# Side-chain replacements in a minibinder against a Thermoprotei nucleoside phosphorylase

The surface that the binder covers on this nucleoside phosphorylase from Thermoprotei is formed mainly by two helical segments, bordered by a strand and short stretches of loop. Leucine, isoleucine, methionine and tryptophan side chains make up its nonpolar part, while lysines and arginines give it a positive charge.

Target sequence: MAHKKPIHILAKPEDISCFVLAAGDPNRIKMLSKLLKDFTLVNDNRGLLVYTGYWKDTRITLATHGMGGPSSSIVFEELKMLGAEVIVRLGTTGSLTPALKVGDLLVVQGAAYPKGHLEMYIPDGYMAAVPDLKVTNLLLEKAREMGIPVKLGIVFSSDAFYVEDVEFAKKWASRGVLSVEMECATLFVLSHLRGFKAGALLVVSNSLVENHSHELKGGLLRRKVIDAAKVIFESFTALKLKRKTI

The starting design is a helical minibinder of 67 residues.

Starting sequence: MNLEDYIEKGYISKEDAEVLLELIGEEGLEVIEAAAKTRMEMGTSFNTALELYFEDDIVERFRKKIS

The two are predicted to dock like this:
Amino acid sequence: MAHKKPIHILAKPEDISCFVLAAGDPNRIKMLSKLLKDFTLVNDNRGLLVYTGYWKDTRITLATHGMGGPSSSIVFEELKMLGAEVIVRLGTTGSLTPALKVGDLLVVQGAAYPKGHLEMYIPDGYMAAVPDLKVTNLLLEKAREMGIPVKLGIVFSSDAFYVEDVEFAKKWASRGVLSVEMECATLFVLSHLRGFKAGALLVVSNSLVENHSHELKGGLLRRKVIDAAKVIFESFTALKLKRKTI
Amino acid sequence: MNLEDYIEKGYISKEDAEVLLELIGEEGLEVIEAAAKTRMEMGTSFNTALELYFEDDIVERFRKKIS
């Protein structure tokens, strides 16, 4: 019971790093693997691509978590079983407010979430969906040091992509939520339940409220995703060095 | 640094930069500079930087033009 073998990520504990960047899109994970030296594909079961390699001297795993709470929770659980200690989500998000522009990077302070799959994890209460404070501060610090502007705020982790219209956007914006995506709340709640550290850094790829919105696409989206990945990788390096000097 | 600086330092040839600008327009200058910067900072090959920063159809069209 205490040591359960993963059945979706068919890697061994030695195949993955304790530092994991997770994203929903396997194509994004494949593209980001090219930033790593000596990278190896360690899982492709169900298209859940997982690569392990090195950013400079820091061993890093890139993992695909799919879309939504149910898919991502399976992956986060199994990454923890395999020895992950820090999991940072790199994702895209839709802005709910003019204050958050397409192309902005957003460090996630916390996540609102609907009644849904997290009720099965915690049927008797409401859990704070917040990331690890130290990981979150490192994301902010590394972005600043690299000259990469970032915003900070609360997201909504939606379970139903196609109901997210202008009225949905107005409602959640009025509650202080900056953007919508589908996995941060699951990541954050599971981090507390399973004892790993979580963070999230998102690229604003579209807006639900801007007229004449310029969707972030093509090379510009790739550039922003790569910038976000580098911020995360540098944050992992900082976490590794702190452990070493203690 | 700008594109001319990256060309001078050898992170992208003038010829390759001109072909990429032709394919994606001057709007994409920022992307070309980011690719060259990654080469400078990471030592990545030109082919890897190309595949990182450009969509598959642009990469295919680029390769056809320089072949």
């Amino acid at each position: 019971m205490a040591h359960k073998k993963p059945i979706h990520i068919l890697a061994k504990p030695e195949d993955i790093s304790c530092f994991v960047l997770a994203a929903g899109d396997p194509n994004r994970i494949k593209m980001l693997s090219k930033l790593l030296k000596d990278f190896t594909l360690v899982n492709d079961n169900r298209g859940l691509l997982v690569y392990t390699g090195y950013w400079k001297d820091t061993r890093i795993t890139l993992a695909t978590h799919g879309m939504g709470g149910p898919s991502s929770s399976i992956v986060f659980e199994e990454l923890k079983m395999l020895g992950a200690e820090v999991i940072v989500r790199l994702g895209t998000t839709g802005s709910l407010t003019p204050a958050l522009k397409v192309g902005d990077l957003l460090v996630v302070q916390g996540a609102a979430y609907p009644k849904g799959h997290l009720e099965m994890y915690i049927p008797d209460g409401y859990m704070a969906a917040v990331p690890d404070l130290k990981v979150t501060n490192l994301l902010l610090e590394k972005a600043r040091e690299m000259g990469i502007p970032v915003k900070l705020g609360i997201v909504f982790s939606s379970d139903a992509f196609y109901v997210e219209d202008v009225e949905f956007a107005k409602k959640w914006a009025s509650r202080g939520v900056l953007s919508v995506e589908m996995e941060c709340a699951t990541l954050f709640v599971l981090s507390h339940l399973r004892g790993f550290k979580a963070g999230a850094l998102l690229v604003v790829s579209n807006s639900l409220v801007e007229n004449h919105s310029h969707e972030l696409k093509g090379g510009l989206l790739r550039r922003k995703v790569i910038d976000a990945a580098k911020v995360i990788f540098e944050s992992f390096t900082a976490l590794k060095l702190k452990r070493k000097t203690i | 640094m700008n594109l001319e600086d990256y060309i001078e330092k050898g992170y992208i040839s003038k010829e390759d930069a001109e072909v990429l600008l032709e394919l994606i327009g001057e709007e994409g200058l920022e992307v070309i500079e980011a690719a060259a910067k990654t080469r400078m900072e990471m030592g990545t090959s030109f082919n890897t930087a190309l595949e990182l920063y450009f969509e598959d159809d642009i990469v295919e069209r680029f390769r056809k033009k320089i072949s």

The binder meets the target through helix 3, helix 4 and the loop that follows. Each variant is compared with the parent, meaning the best design up to that point. All structures and effects on binding described here are computed, and none has been tested by experiment.

## Variant 1: Glu41Leu

Glu41Leu, in binder helix 3, is expected to hurt binding. The parent's glutamate forms a salt bridge with target Lys230, whereas the leucine variant cannot be placed reliably on the target. Leucine has no charge to offer the lysine, which probably accounts for the setback, and Glu41 stays.

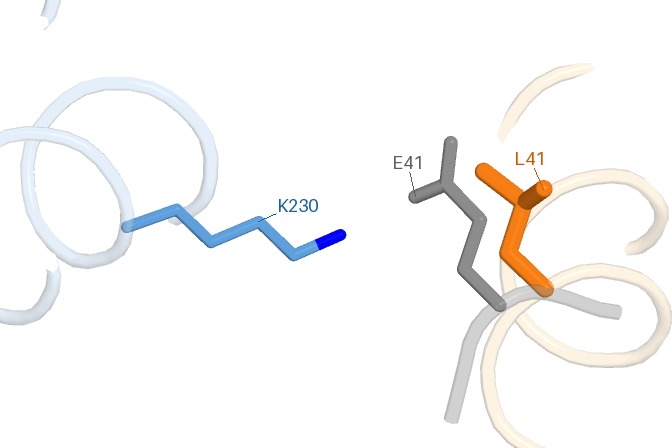
Glu41Leu beside target Lys230, with the old side chain in gray, the new one in orange and the target residue in blue. In every panel, a dashed line is a polar contact in that particular model; the discussion ignores those that don't recur across predictions.

## Variant 2: Met42Leu

With Met42Leu the modelled interface improves, and this variant becomes the parent. Both side chains rest against target Trp55 from helix 3, so the partner is unchanged. Leucine is branched and less flexible than methionine, and may give up less freedom when it settles against the indole ring.

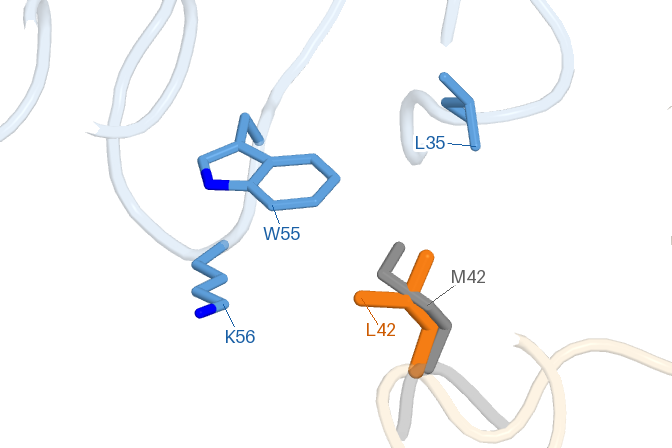
Met42Leu with target Leu35, Trp55 and Lys56.

## Variant 3: Thr38Trp

Thr38Trp is predicted to be strongly deleterious and is not kept. The small helix 3 threonine hydrogen-bonds to target Lys230, but with tryptophan no dependable binding mode emerges. The replacement removes the hydroxyl and probably adds more bulk than the space between the proteins allows.

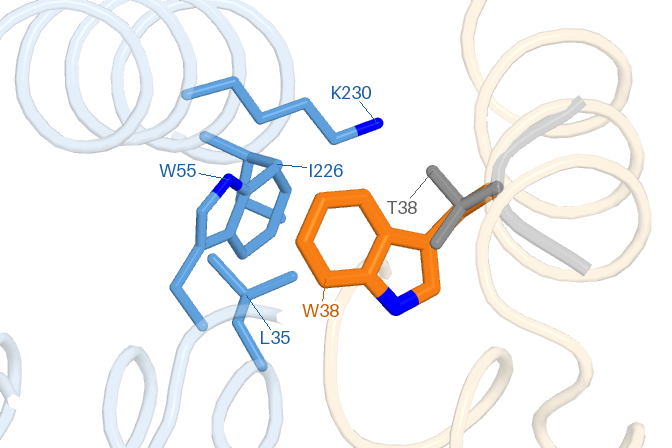
Thr38Trp laid onto the parent's pose, with target Leu35, Trp55, Ile226 and Lys230.

## Variant 4: Ala34Tyr

The Ala34Tyr variant is a far poorer predicted binder, so alanine remains. In the parent, this helix 3 residue lies against target Arg223, while the tyrosine variant's placement is uncertain. Where a methyl group already reaches the target, a phenol ring would plausibly force the helices apart.

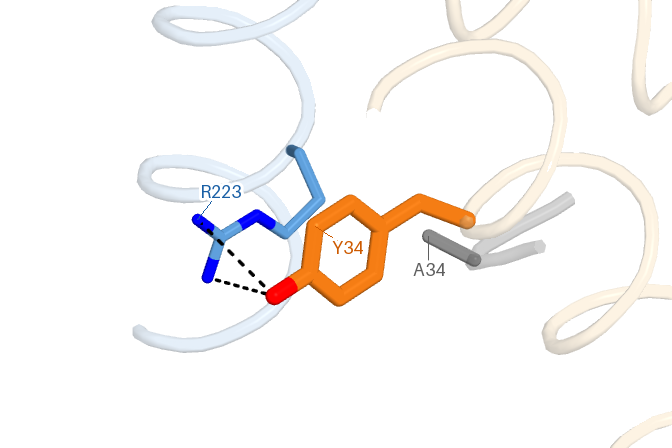
Ala34Tyr next to target Arg223.

## Variant 5: Leu52Ala

The modelled interface deteriorates sharply with Leu52Ala, and the parent stands. From helix 4, Leu52 nestles among target Met31, Lys34, Leu35 and Ile226 and makes a backbone hydrogen bond to target Arg222. The alanine variant has no well-defined position. Because alanine retains the backbone groups, the likelier cause is loss of the nonpolar side chain that spans both target helices.

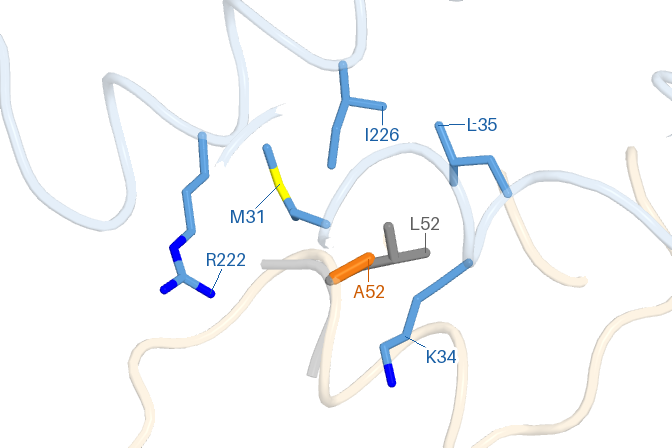
Leu52Ala among target Met31, Lys34, Leu35, Arg222 and Ile226.

## Variant 6: Glu41Ser

Glu41Ser gives a poorer predicted binder and is set aside. The salt bridge to target Lys230 disappears, and serine finds no lasting contact in its place. Since both a nonpolar and a small polar residue fall short here, the position appears to need glutamate's charge and reach.

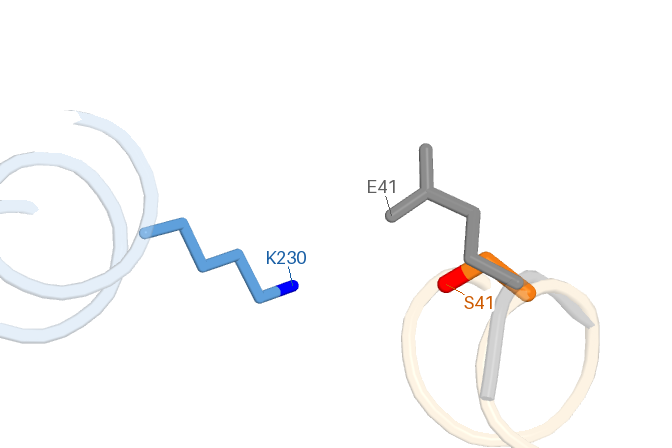
Glu41Ser near target Lys230.

## Variant 7: Phe54Tyr

Phe54Tyr is expected to hurt binding badly, so phenylalanine is retained. It sits in the loop after helix 4 and only grazes target Arg222, yet one added hydroxyl leaves the complex without a reliable arrangement. So light a contact does not explain so large an effect.

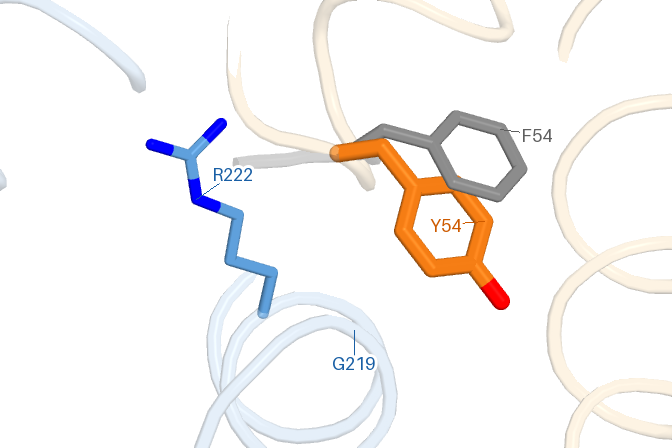
Phe54Tyr with target Gly219 and Arg222.

## Variant 8: Tyr53Ser

Tyr53Ser is predicted to be highly deleterious and is dropped. The helix 4 tyrosine leans on target Arg223 and Ile226, whereas the serine variant cannot be positioned with confidence. A broad aromatic ring can cover both an isoleucine and the hydrocarbon stem of an arginine, and serine is presumably too small to do so.

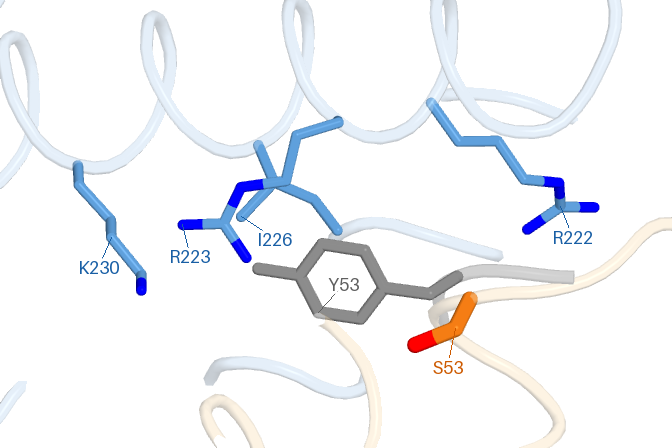
Tyr53Ser with target Arg222, Arg223, Ile226 and Lys230.

## Variant 9: Glu27Trp

Glu27Trp is predicted to be neutral, and the parent is unchanged. Glutamate and tryptophan alike merely brush target Leu220. This part of helix 3 seems to lie at the rim of the interface, where a large ring has room but little to grip.

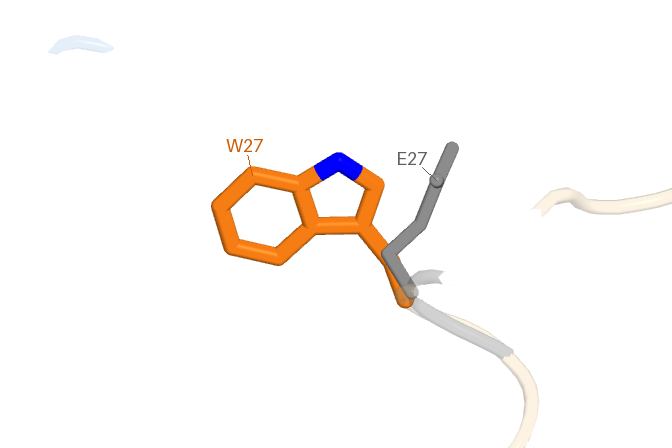
Glu27Trp on the binder, with no target residue close enough to be drawn.

## Variant 10: Lys37Gln

Lys37Gln is expected to help, and it is carried forward. Neither residue holds a steady contact with the target, but binder Glu41, one turn along helix 3, gains a salt bridge to target Lys56. Removing the neighboring positive charge may free that glutamate and may also ease repulsion from the basic target surface.

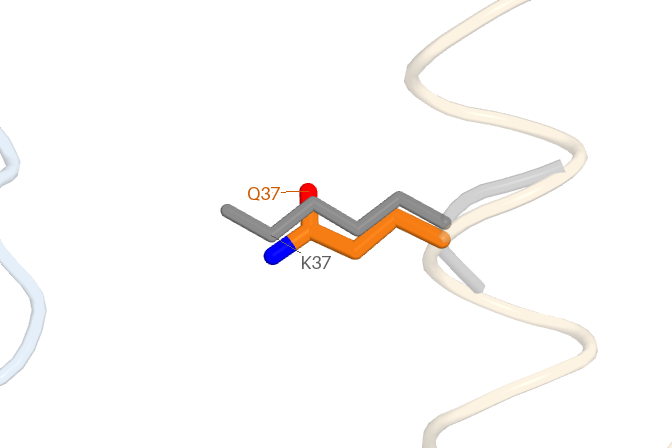
Lys37Gln on the binder, with no target residue near enough to appear.

## Variant 11: Leu52Ala

Made in the parent that now carries Gln37, Leu52Ala again yields a much poorer predicted binder and is discarded. Here leucine contacts target Met31, Leu35 and Ile226, with its backbone bonded to target Arg222, and alanine leaves the binding mode unresolved. The extra salt bridge elsewhere apparently cannot make up for this packing.

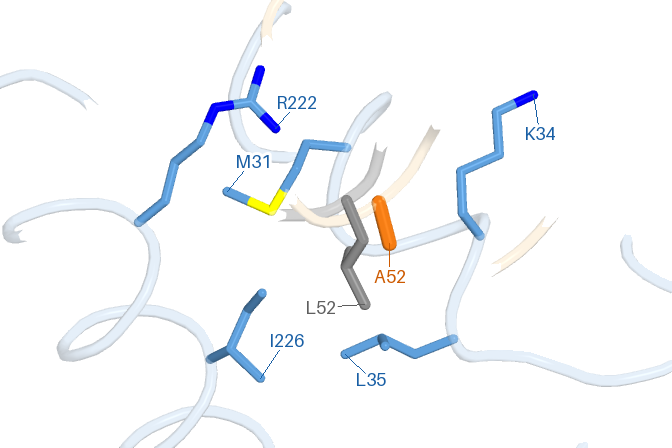
Leu52Ala with target Met31, Lys34, Leu35, Arg222 and Ile226.

## Variant 12: Val31Gln

With Val31Gln the modelled interface deteriorates, so valine stays. From helix 3, valine fits against target Gly219 and Leu220. Glutamine keeps only the glycine contact, and binder Tyr53 also loses its packing against target Arg223. The longer polar side chain probably suits this close, nonpolar spot less well and shifts the adjoining interface.

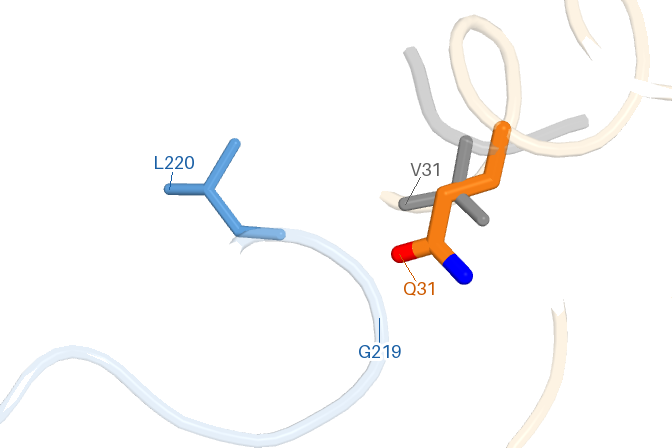
Val31Gln opposite target Gly219 and Leu220.

## Variant 13: Thr38Trp

In the current parent, Thr38Trp is once more expected to hurt severely and is not adopted. Threonine's hydrogen bond to target Lys230 gives way to a complex too uncertain to interpret. The same result in two backgrounds supports the idea that this position has little spare room.

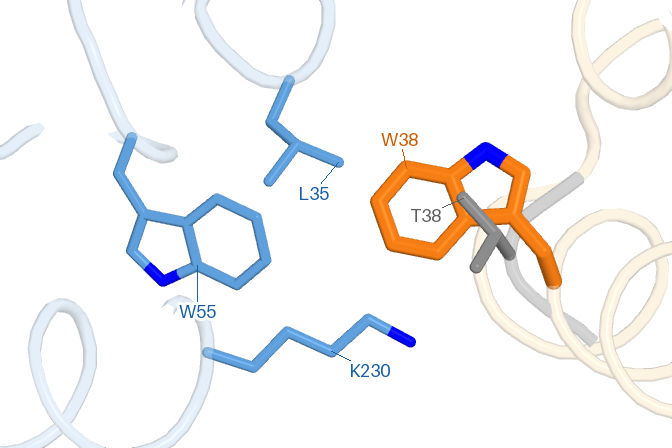
Thr38Trp with target Leu35, Trp55 and Lys230.

## Variant 14: Glu41Trp

Glu41Trp makes a far poorer predicted binder, and glutamate is kept. Although close to the like charge of target Glu234, it now pairs with both target Lys56 and Lys230. The tryptophan variant has no trustworthy placement. As with leucine and serine, loss of the carboxylate is the likely cause, perhaps compounded here by bulk and by having two bridges to lose.

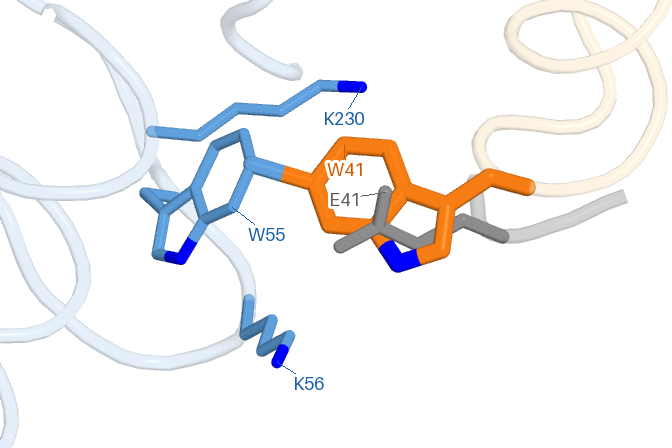
Glu41Trp with target Trp55, Lys56 and Lys230.

## Variant 15: Phe54Tyr

Phe54Tyr is predicted to be strongly deleterious in this parent too, and is left out. Phenylalanine again makes only glancing contact with target Arg222, and the tyrosine variant's position is again in doubt. The hydroxyl might disturb the binder's own packing, but the target contacts give no answer.

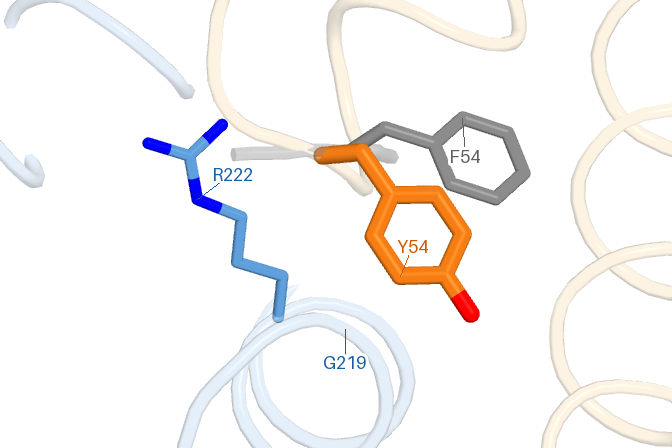
Phe54Tyr near target Gly219 and Arg222.

## Variant 16: Glu55Gln

Glu55Gln leaves predicted binding about the same and is not taken up. In the starting design this loop glutamate pairs with target Arg222, but in the current parent it lies against target Gly218 and hydrogen-bonds to its backbone. Glutamine only skims those two residues, which suggests that the glycine contact contributes little.

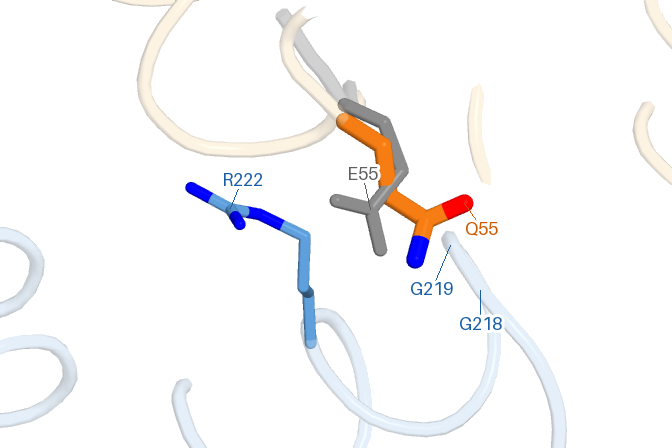
Glu55Gln with target Gly218, Gly219 and Arg222.

## Variant 17: Thr44Ile

Thr44Ile is predicted to be beneficial, and the variant becomes the parent. The position lies in the loop between binder helices 3 and 4, where neither side chain engages the target consistently. The contacts leave the gain unexplained, though an effect on the binder's own structure is possible.

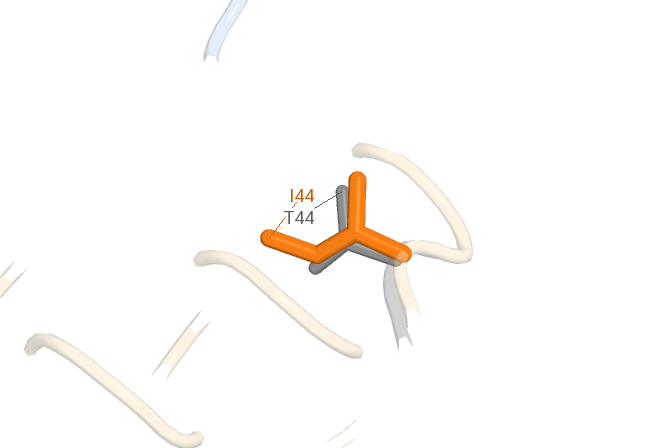
Thr44Ile on the binder, with no target residue within drawing distance.

## Variant 18: Glu55Asp

Glu55Asp gives a better predicted binder and is kept. The parent's glutamate simply rests against target Gly218, whereas aspartate forms a salt bridge with target Arg222. Binder Leu52 also regains its packing against target Lys34. With the same charge on a side chain one methylene shorter, aspartate probably holds its carboxylate at a better distance from the arginine.

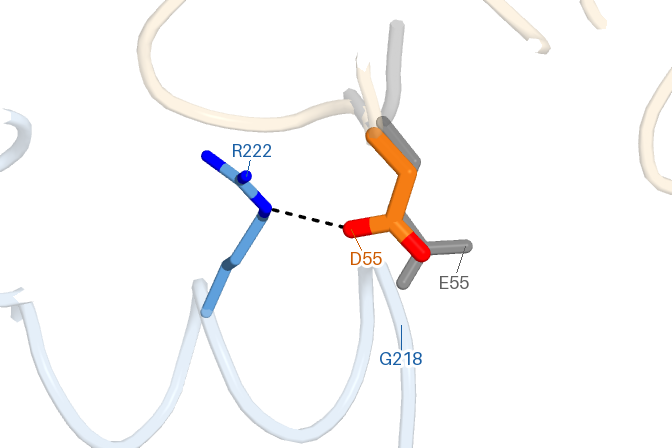
Glu55Asp with target Gly218 and Arg222.

## Lys37Gln + Met42Leu + Thr44Ile + Glu55Asp

The best design of the series carries Lys37Gln + Met42Leu + Thr44Ile + Glu55Asp. It is a far better predicted binder than the starting design, and its interface is modelled with confidence.

Final sequence: MNLEDYIEKGYISKEDAEVLLELIGEEGLEVIEAAAQTRMELGISFNTALELYFDDDIVERFRKKIS

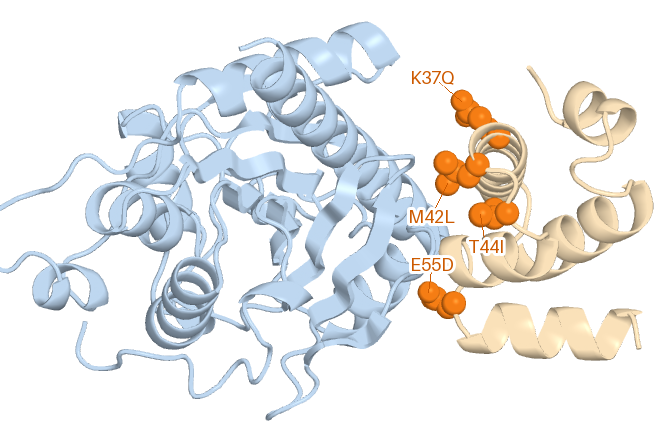
The whole final complex, with the target in pale blue, the binder in pale orange and the side chains that differ from the start as orange spheres.

## What this target wants from a binder

The predictions favor a closely fitted nonpolar center. Binder Leu52 spans target Met31, Lys34, Leu35 and Ile226, and the ring of binder Tyr53 covers target Arg223 and Ile226. On either side, compact nonpolar residues are preferred: binder Val31 against target Gly219 and Leu220, and binder Leu42 against target Trp55. Where helix 3 runs close to the target, small side chains do best, with alanine at binder position 34 and a hydrogen-bonding threonine at 38.

Around this center, the models favor acidic residues that reach the target's positive charges. Binder Glu41 pairs with target Lys56 and Lys230, and binder Asp55 with target Arg222. Binder Glu30 and Glu51 bridge to target Arg223 and Lys34 respectively, although no variant tests them. Away from direct contact, glutamine is preferred to lysine at binder position 37, and isoleucine to threonine at 44.

In the binder, the predictions argue against large aromatics at 34 or 38, truncating Leu52 or Tyr53, removing the charge at 41, placing a longer polar residue at 31, and adding a hydroxyl to Phe54.